The target is the Activator of Hsp90 ATPase homologue 1/2-like C-terminal domain-containing protein from Actinomycetes.

Target sequence: MRTSIDPEATAATEPALTVERTMTASAAALYRAWTDRFGDWFAEPDTVLMRAEVDVPYFFETLFEGQRHPHHGRFVELVPDELVTLTWTNAAVQGAETVVRVDLSPAEGGCHLTLRHGGFPDDETRDQTKDAWPQVLEHLDHVIRGE

Starting minibinder: LSFDERKLKDPRLRRGFVQAVDTIKRYAAYTSDKDERREYFSKLLRQFDIAYAGKPGYEAAREYLKELMDAFLAER

A model of the two together, with the target as the first chain:
């Protein structure tokens, strides 16, 4: 069986991680960032091939320390301004099909963002990724506010 | 026409190959436009090369991916 998503596959599939951040950006702005605007905060804009549609593969590259890092996956679940779930494959997860789920809950002055990421190939890869997400989310909030 | 991914001993290459095959099929299901398919396929193949070139089994895996892509580009 070669499906990239098992019906039971979720962002909670161990090894998994959870990070949370109270964002000053709105839920609507964060939803767009995770669907239509990866090029504004995470990806190199000229590399993005993406449509916010369930089951449509996406592609983009990030630039870090002079190196480009391809990412690909597909959206699994989309609820406007509330939820983005996408598969997430790159070299950092060693080619595994991981799942990222972003829950957006409006809060006074912004939005509470909960990110769950699961399906890692091992605990070390999960832990390294957990260390990276908080800075990425802080950057996202700063970028949106400067727009 | 078939490829036995269990012959790929490096687990990173094997996982990447399985994901690439699935992704090619999903993108072909999304659009029949050959220019769109070609654009996506070229990016995915470049990613595969960057990640896996030089690993044992890479050449055979890459050949299969290219054959699969070409089949979808020749599809009516």

All structures and binding effects described here were computed, and none was measured.

The first variant, R12L in the binder's first helix, left predicted binding about unchanged. Leucine lay against the target's loop residue Gln94 just as arginine had, so this contact apparently needed no charge. Nearby, binder Arg15 lost its hydrogen bonds to Gln94, while binder Gln19 gained bonds to target Thr89 and the Gly95 backbone, perhaps in compensation. The starting design remained the incumbent, the best so far.

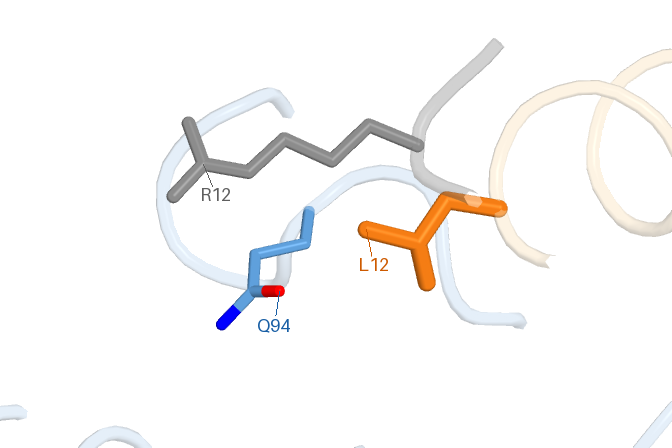
R12L beside target Gln94, with the old side chain in gray, the new one in orange and the target in blue. Here and below, any dashes link polar atoms that lie close in one sampled model; some don't hold up in repeat predictions, and the text doesn't count them.

R15N, a turn along that helix, also made no real difference to predicted binding. Arg15 had hydrogen-bonded to target Gln94 and rested on Gly95 and Ala96, whereas the shorter asparagine kept no lasting contact. Binder Gln19 again formed new hydrogen bonds, and binder Gln47 formed one with target His72, which may have covered the loss.

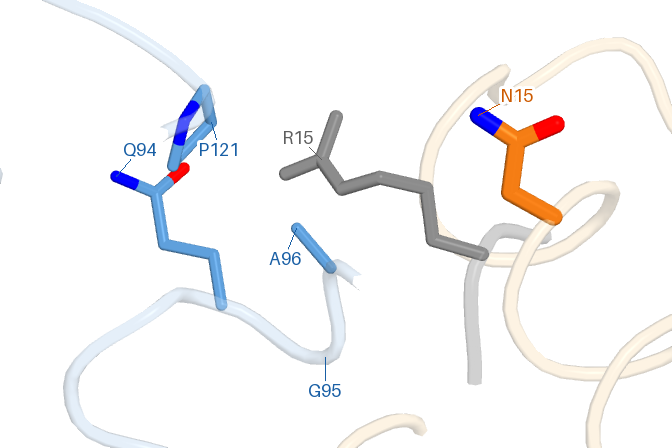
R15N with target Gln94, Gly95, Ala96 and Pro121.

A variant pairing Y27E in the first helix with K43M in the second was predicted to bind far more weakly. Binder Tyr27 had covered Pro57 on a target strand, and binder Lys43 had lain along target Leu49 and Phe59. The variant could not be placed reliably on the target. A carboxylate is a poor substitute for an aromatic ring against proline, but either swap could have been responsible.

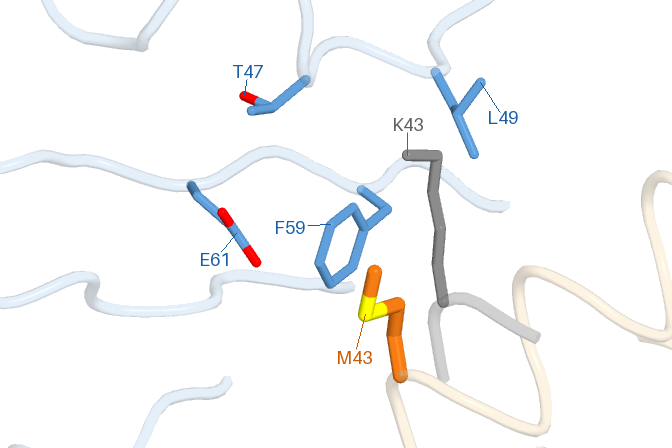
K43M among target Thr47, Leu49, Phe59 and Glu61.

R26I, alone in the first helix, brought a large predicted loss. Arg26 had formed a salt bridge with target Asp55 and leaned on Pro57 and Arg74, despite sharing the latter's charge. With isoleucine, no dependable binding geometry emerged. The site may need arginine's reach and polar tip, neither of which a short, branched hydrocarbon supplies.

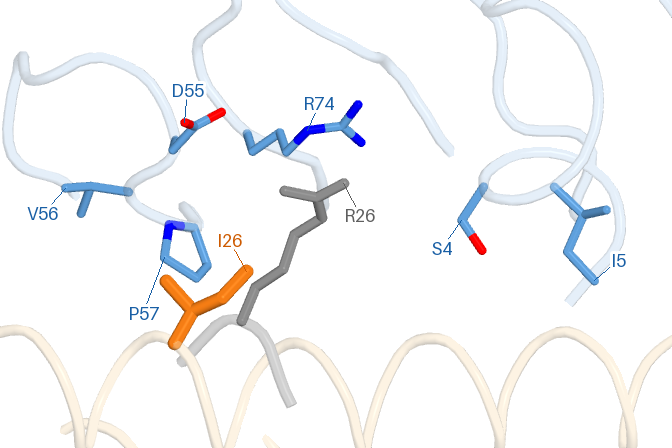
R26I near target Asp55, Val56, Pro57 and Arg74.

With R12V and Q19F together in the first helix, predicted binding was reduced. Valine kept the contact with target Gln94. Binder Gln19 had touched target Glu97, and phenylalanine spread onto Gly95 and Ala96 as well, while binder Arg15 lost its Gly95 contact and its bond to the Gln94 side chain. The ring may have competed with Arg15 for this loop, though Q19F was not tested alone.

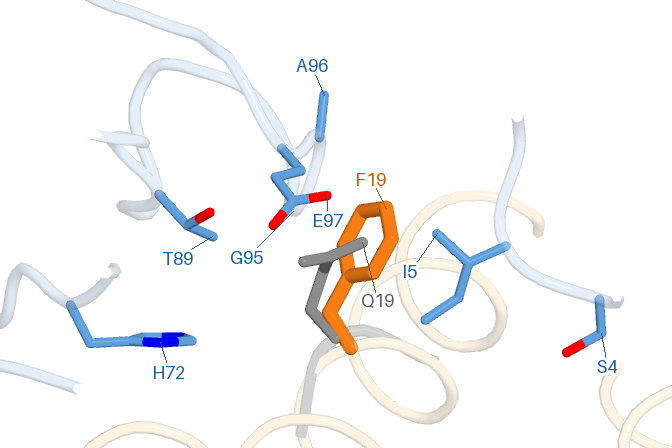
Q19F with target Thr89, Gly95, Ala96 and Glu97.

The combination of R12M, R15F and Y40M was predicted to bind much worse. Both arginines had met the target loop around Gln94. Tyr40, in the binder's second helix, had lain across target Pro57, Tyr58 and Phe59 and hydrogen-bonded to the Tyr58 backbone. Methionine has neither the ring nor the hydroxyl, which makes Y40M a plausible culprit, but there was no trustworthy model of the complex to check.

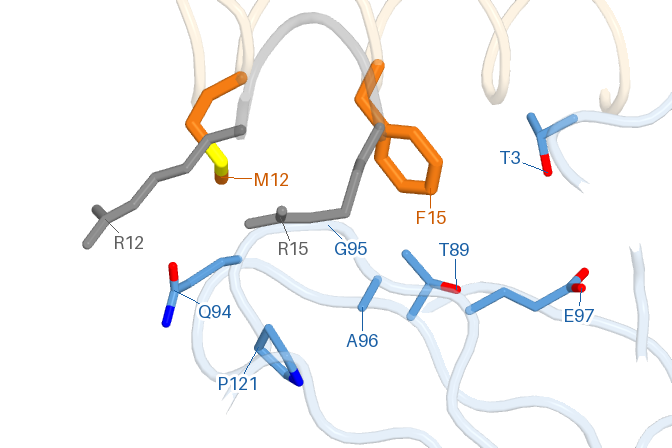
R15F and R12M by the target stretch from Gln94 to Glu97.

R15L was predicted to bind about as well as the incumbent. Leucine gave up arginine's hold on target Gln94, Gly95 and Ala96 and only grazed target Met1. Taken with R15N, this suggested that the hydrogen bonds of binder Arg15 were dispensable, as exposed ones often are when water can replace them.

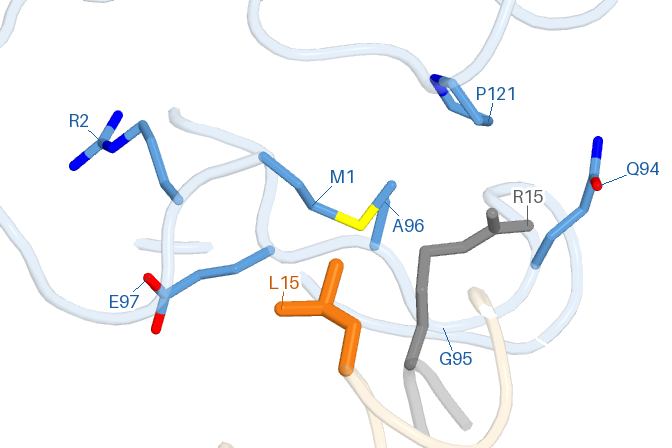
R15L with target Met1, Gln94, Gly95 and Ala96.

Combining E5Y, in a binder loop, with R26Y sharply reduced predicted binding. Binder Glu5 had made no consistent contact, whereas Arg26 had engaged target Asp55, Pro57 and Arg74. The variant's placement was uncertain. Given R26I, losing the arginine was the likelier cause, with a rigid, neutral ring seemingly unable to stand in for it.

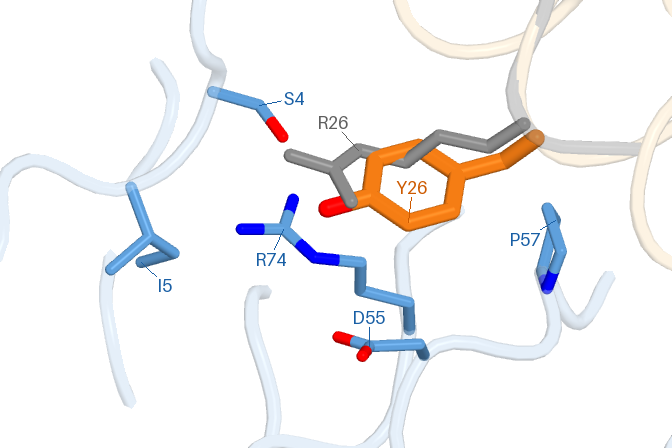
R26Y overlaid on the earlier design's pose, near target Asp55, Pro57 and Arg74.

The variant carrying R12S and the second-helix swap E39D was predicted to bind more tightly. Serine still touched target Gln94, aspartate only brushed the target Leu49 that glutamate had rested on, and binder Gln47 gained contact with target His72. These small shifts did not explain the gain, and neither swap was isolated. Both were carried forward in the new incumbent.

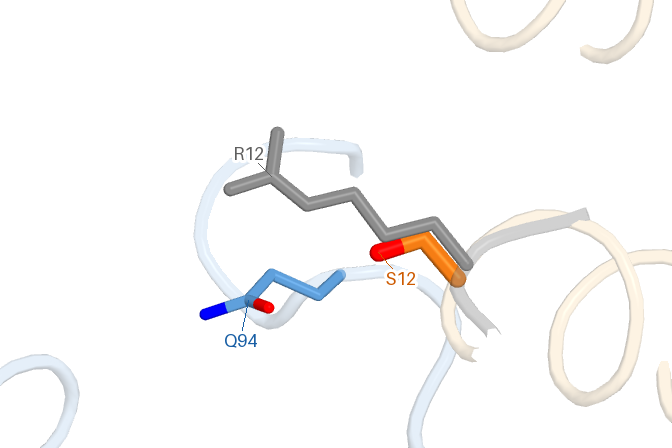
R12S next to target Gln94.

D22Q, K43F and L44Q, made together on that incumbent, gave a large predicted loss. Neutralizing binder Asp22 should have eased repulsion from target Glu97. However, the other swaps put a bulky ring where Lys43 had met target Leu49 and Phe59, and a polar amide where Leu44 had met target His72. Disrupted packing on the second helix was a reasonable guess, although no reliable complex was obtained.

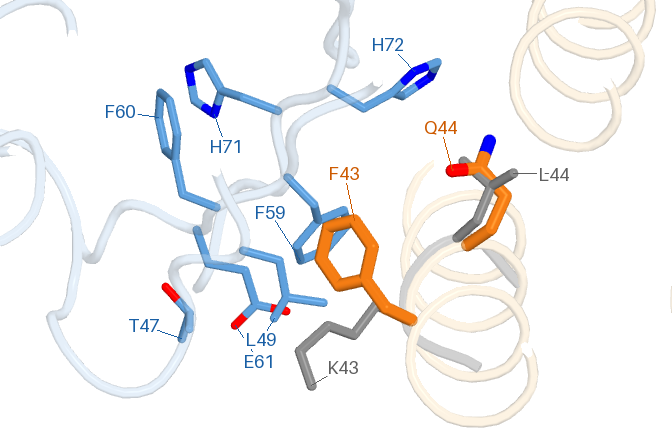
K43F and L44Q superimposed on the earlier design's pose, with target Leu49, Phe59 and His72.

Y40W by itself was predicted to bind far worse. Tryptophan still reached target Leu49 and Pro57, but it lost tyrosine's contacts with Tyr58 and Phe59, including the backbone hydrogen bond. Binder Thr23 also came away from Pro57. Being aromatic was evidently not enough: this strand seemed to need a ring of tyrosine's size with a hydroxyl positioned to meet the backbone.

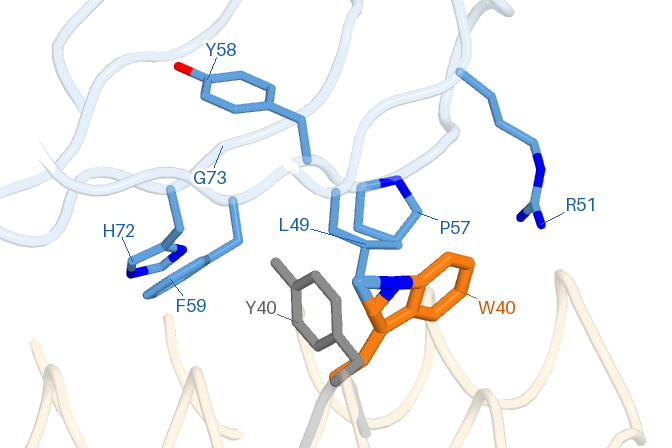
Y40W against target Leu49, Pro57, Tyr58 and Phe59.

The second-helix swaps E36K, K43Q and R46E greatly reduced predicted binding. Binder Glu36 had no stable partner, but K43Q removed the lysine lying on target Leu49 and Phe59, and R46E put an acid where arginine had formed a salt bridge with target Glu61. Less positive charge facing Glu61 could account for the result, though the model settled on no convincing arrangement.

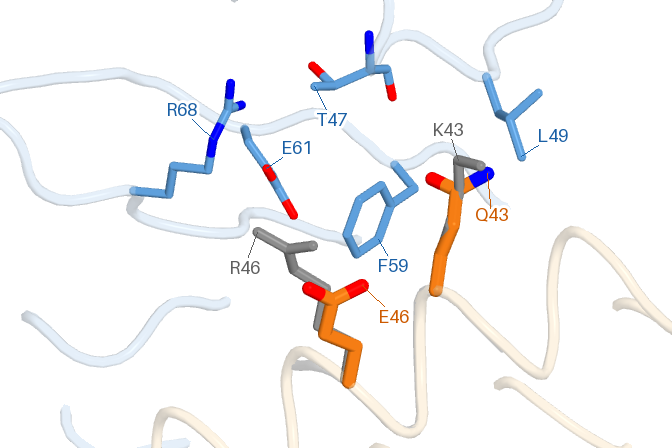
K43Q and R46E laid over the earlier design's pose, near target Leu49, Phe59, Glu61 and Arg68.

On the first helix, R15E, Q19R and R26W together were predicted to bind much more weakly. Binder Arg15 and Gln19 had lined the target loop from Gln94 to Glu97, and Arg26 had rested on target Pro57 and Arg74. The new contacts could not be read with confidence. The loss matched the other replacements of Arg26, although the accompanying swaps may have contributed.

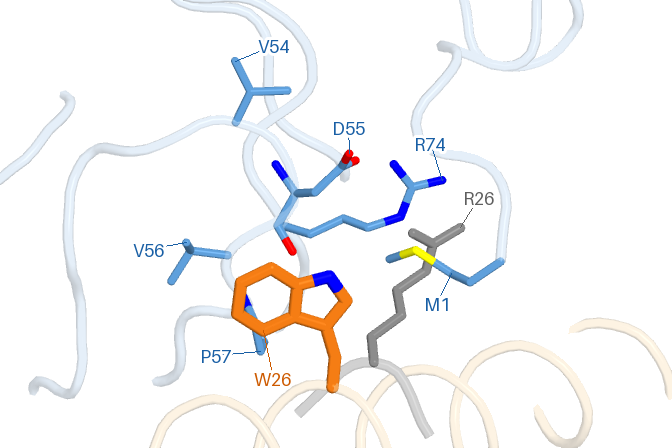
R26W with target Asp55, Val56, Pro57 and Arg74.

For R15M, Q19F and Y40R, the result was a large predicted loss, with no well-defined complex. Replacing binder Arg15 alone had been tolerated, while Q19F had appeared in a variant with reduced predicted binding. Y40R put a flexible, charged chain where the tyrosine ring had fitted against target Leu49, Pro57 and Phe59, probably a poor match for that nonpolar patch.

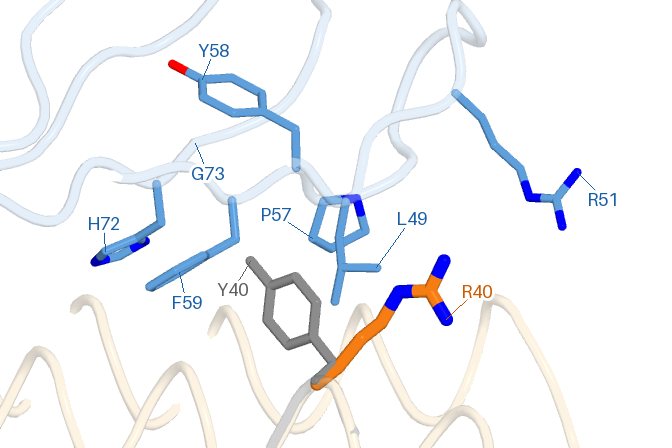
Y40R placed on the earlier design's pose, among target Leu49, Pro57, Tyr58 and Phe59.

R46F, in the second helix, improved predicted binding. Arg46 had paired with target Glu61 but also sat near the positive target Arg68. Phenylalanine gave up the salt bridge and settled against Arg68 and Pro70, plausibly trading repulsion for packing. Elsewhere, binder Arg26 regained the salt bridge to target Asp55 seen in the starting design, and binder Ala51 reached target Ala91. This variant became the incumbent, carrying R12S, E39D and R46F.

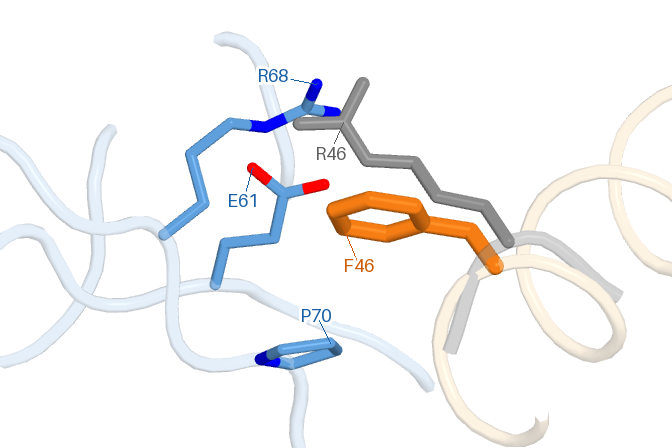
R46F beside target Glu61, Arg68 and Pro70.

Predicted binding was essentially unchanged by D39E with A51D, both in the second helix. The restored glutamate made fuller contact with target Leu49, and Asp51 touched the target's loop residue Ala91 as alanine had. Either both swaps mattered little or their effects cancelled, and the incumbent stayed.

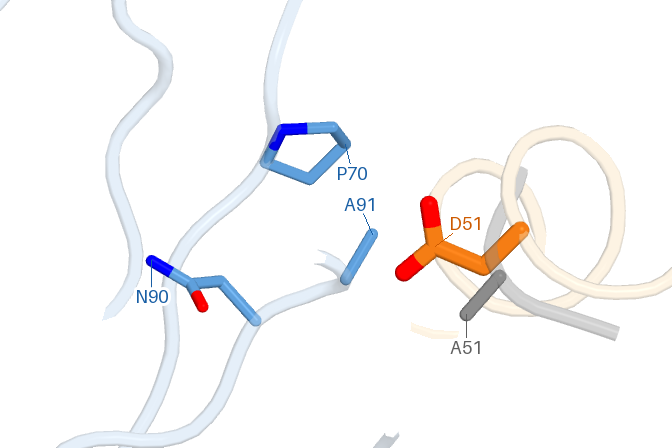
A51D near target Pro70, Asn90 and Ala91.

A variant with D39E, F46R and Q47G was predicted to bind better than the incumbent. Glu39 rested on target Leu49 again, and Arg46 recovered its salt bridge with target Glu61. Gln47 had pressed against target Pro70 and His72, whereas glycine only skimmed Phe59 and Pro70. Binder Thr23 now touched and hydrogen-bonded to His72, and binder Lys43 bonded to the backbone of target Asp46. In exchange, binder Arg26 lost target Asp55 and Pro57, and binder Ala51 left target Ala91.

Removing the side chain at binder position 47 may have let the helices seat differently on the target's strands, outweighing glycine's usual cost in a helix. That remained an inference, since Q47G came with two reversions. All three swaps went into the new incumbent.

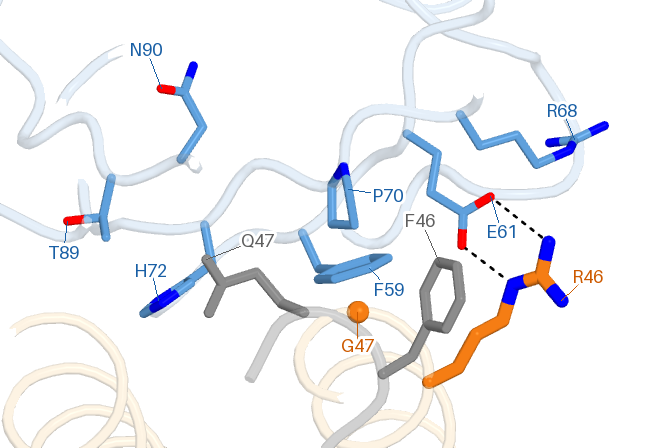
F46R and Q47G with target Phe59, Glu61, Arg68, Pro70 and His72.

The charge reversal R15E produced neither a clear predicted gain nor a loss. Glutamate kept contact with target Gly95 but lost Ala96 and the hydrogen bond to the Gln94 backbone. Binder position 15 again appeared tolerant of very different chemistry, and the incumbent kept its arginine.

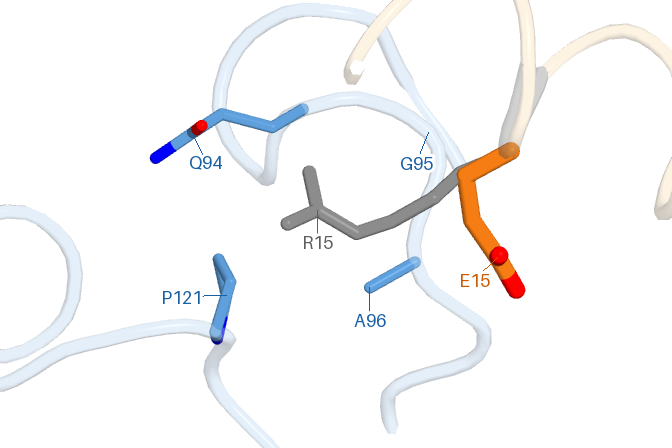
R15E alongside target Gln94, Gly95, Ala96 and Pro121.

R15K with K43E was predicted to bind far more weakly. Lys15 stayed on target Gly95 and Ala96, a mild change at a tolerant position. Glu43 still lay on target Leu49 and Phe59, but lost lysine's contact with Thr47 and its bond to the Asp46 backbone, and brought negative charge close to target Glu61. Packing of binder Thr23 on target His72 and binder Arg46 on Glu61 also disappeared. K43E was therefore the more likely cause, and neither swap was kept.

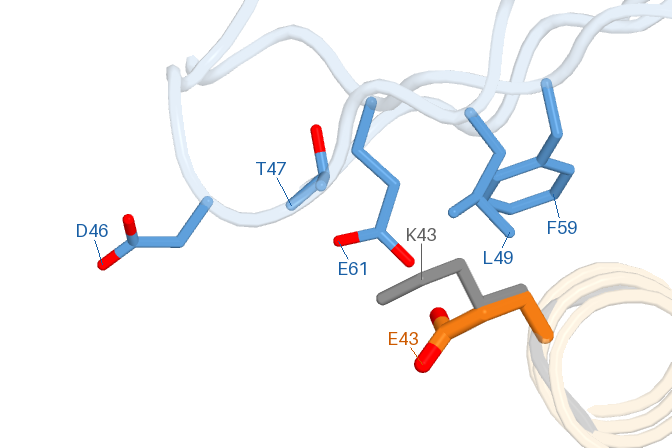
K43E among target Asp46, Thr47, Leu49, Phe59 and Glu61.

The best design overall was the incumbent produced by D39E, F46R and Q47G. Because binder positions 39 and 46 had returned to their original residues, it differed from the start only by R12S and Q47G. It was predicted to bind far more tightly than the start, with a confidently modelled interface.

Final minibinder: LSFDERKLKDPSLRRGFVQAVDTIKRYAAYTSDKDERREYFSKLLRGFDIAYAGKPGYEAAREYLKELMDAFLAER

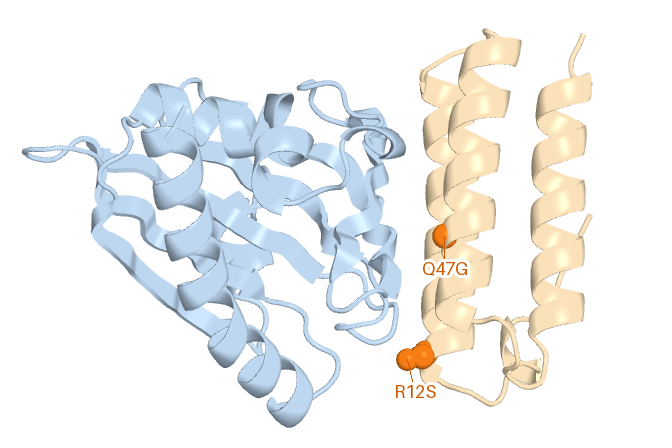
The whole final complex, with the target in pale blue, the binder in pale orange and side chains that differ from the start as orange spheres.

The predictions favored a binder whose two helices cover the target's strands around Pro57, Phe59 and His72. Single swaps gave the clearest support for binder Tyr40, with its ring packing and hydrogen bond to the target Tyr58 backbone, and for binder Arg26, although its salt bridge was absent from the final model. Binder Lys43 offered a long chain over target Leu49 and Phe59 with a positive tip. Every variant replacing it showed a large predicted loss, always alongside other swaps. Binder Thr23, Tyr27, Tyr30 and Leu44 filled out this face but were not tested individually.

Small residues at binder positions 12 and 47 were favored in the combinations tried. Binder position 46 could use either arginine to pair with target Glu61 or phenylalanine to lie against target Arg68 and Pro70, while position 15 accepted polar, nonpolar and acidic side chains. The predictions argued against replacing binder Tyr40 even with tryptophan, putting hydrophobic or aromatic residues at position 26, placing an acid at position 43 and, more tentatively, using phenylalanine at position 19.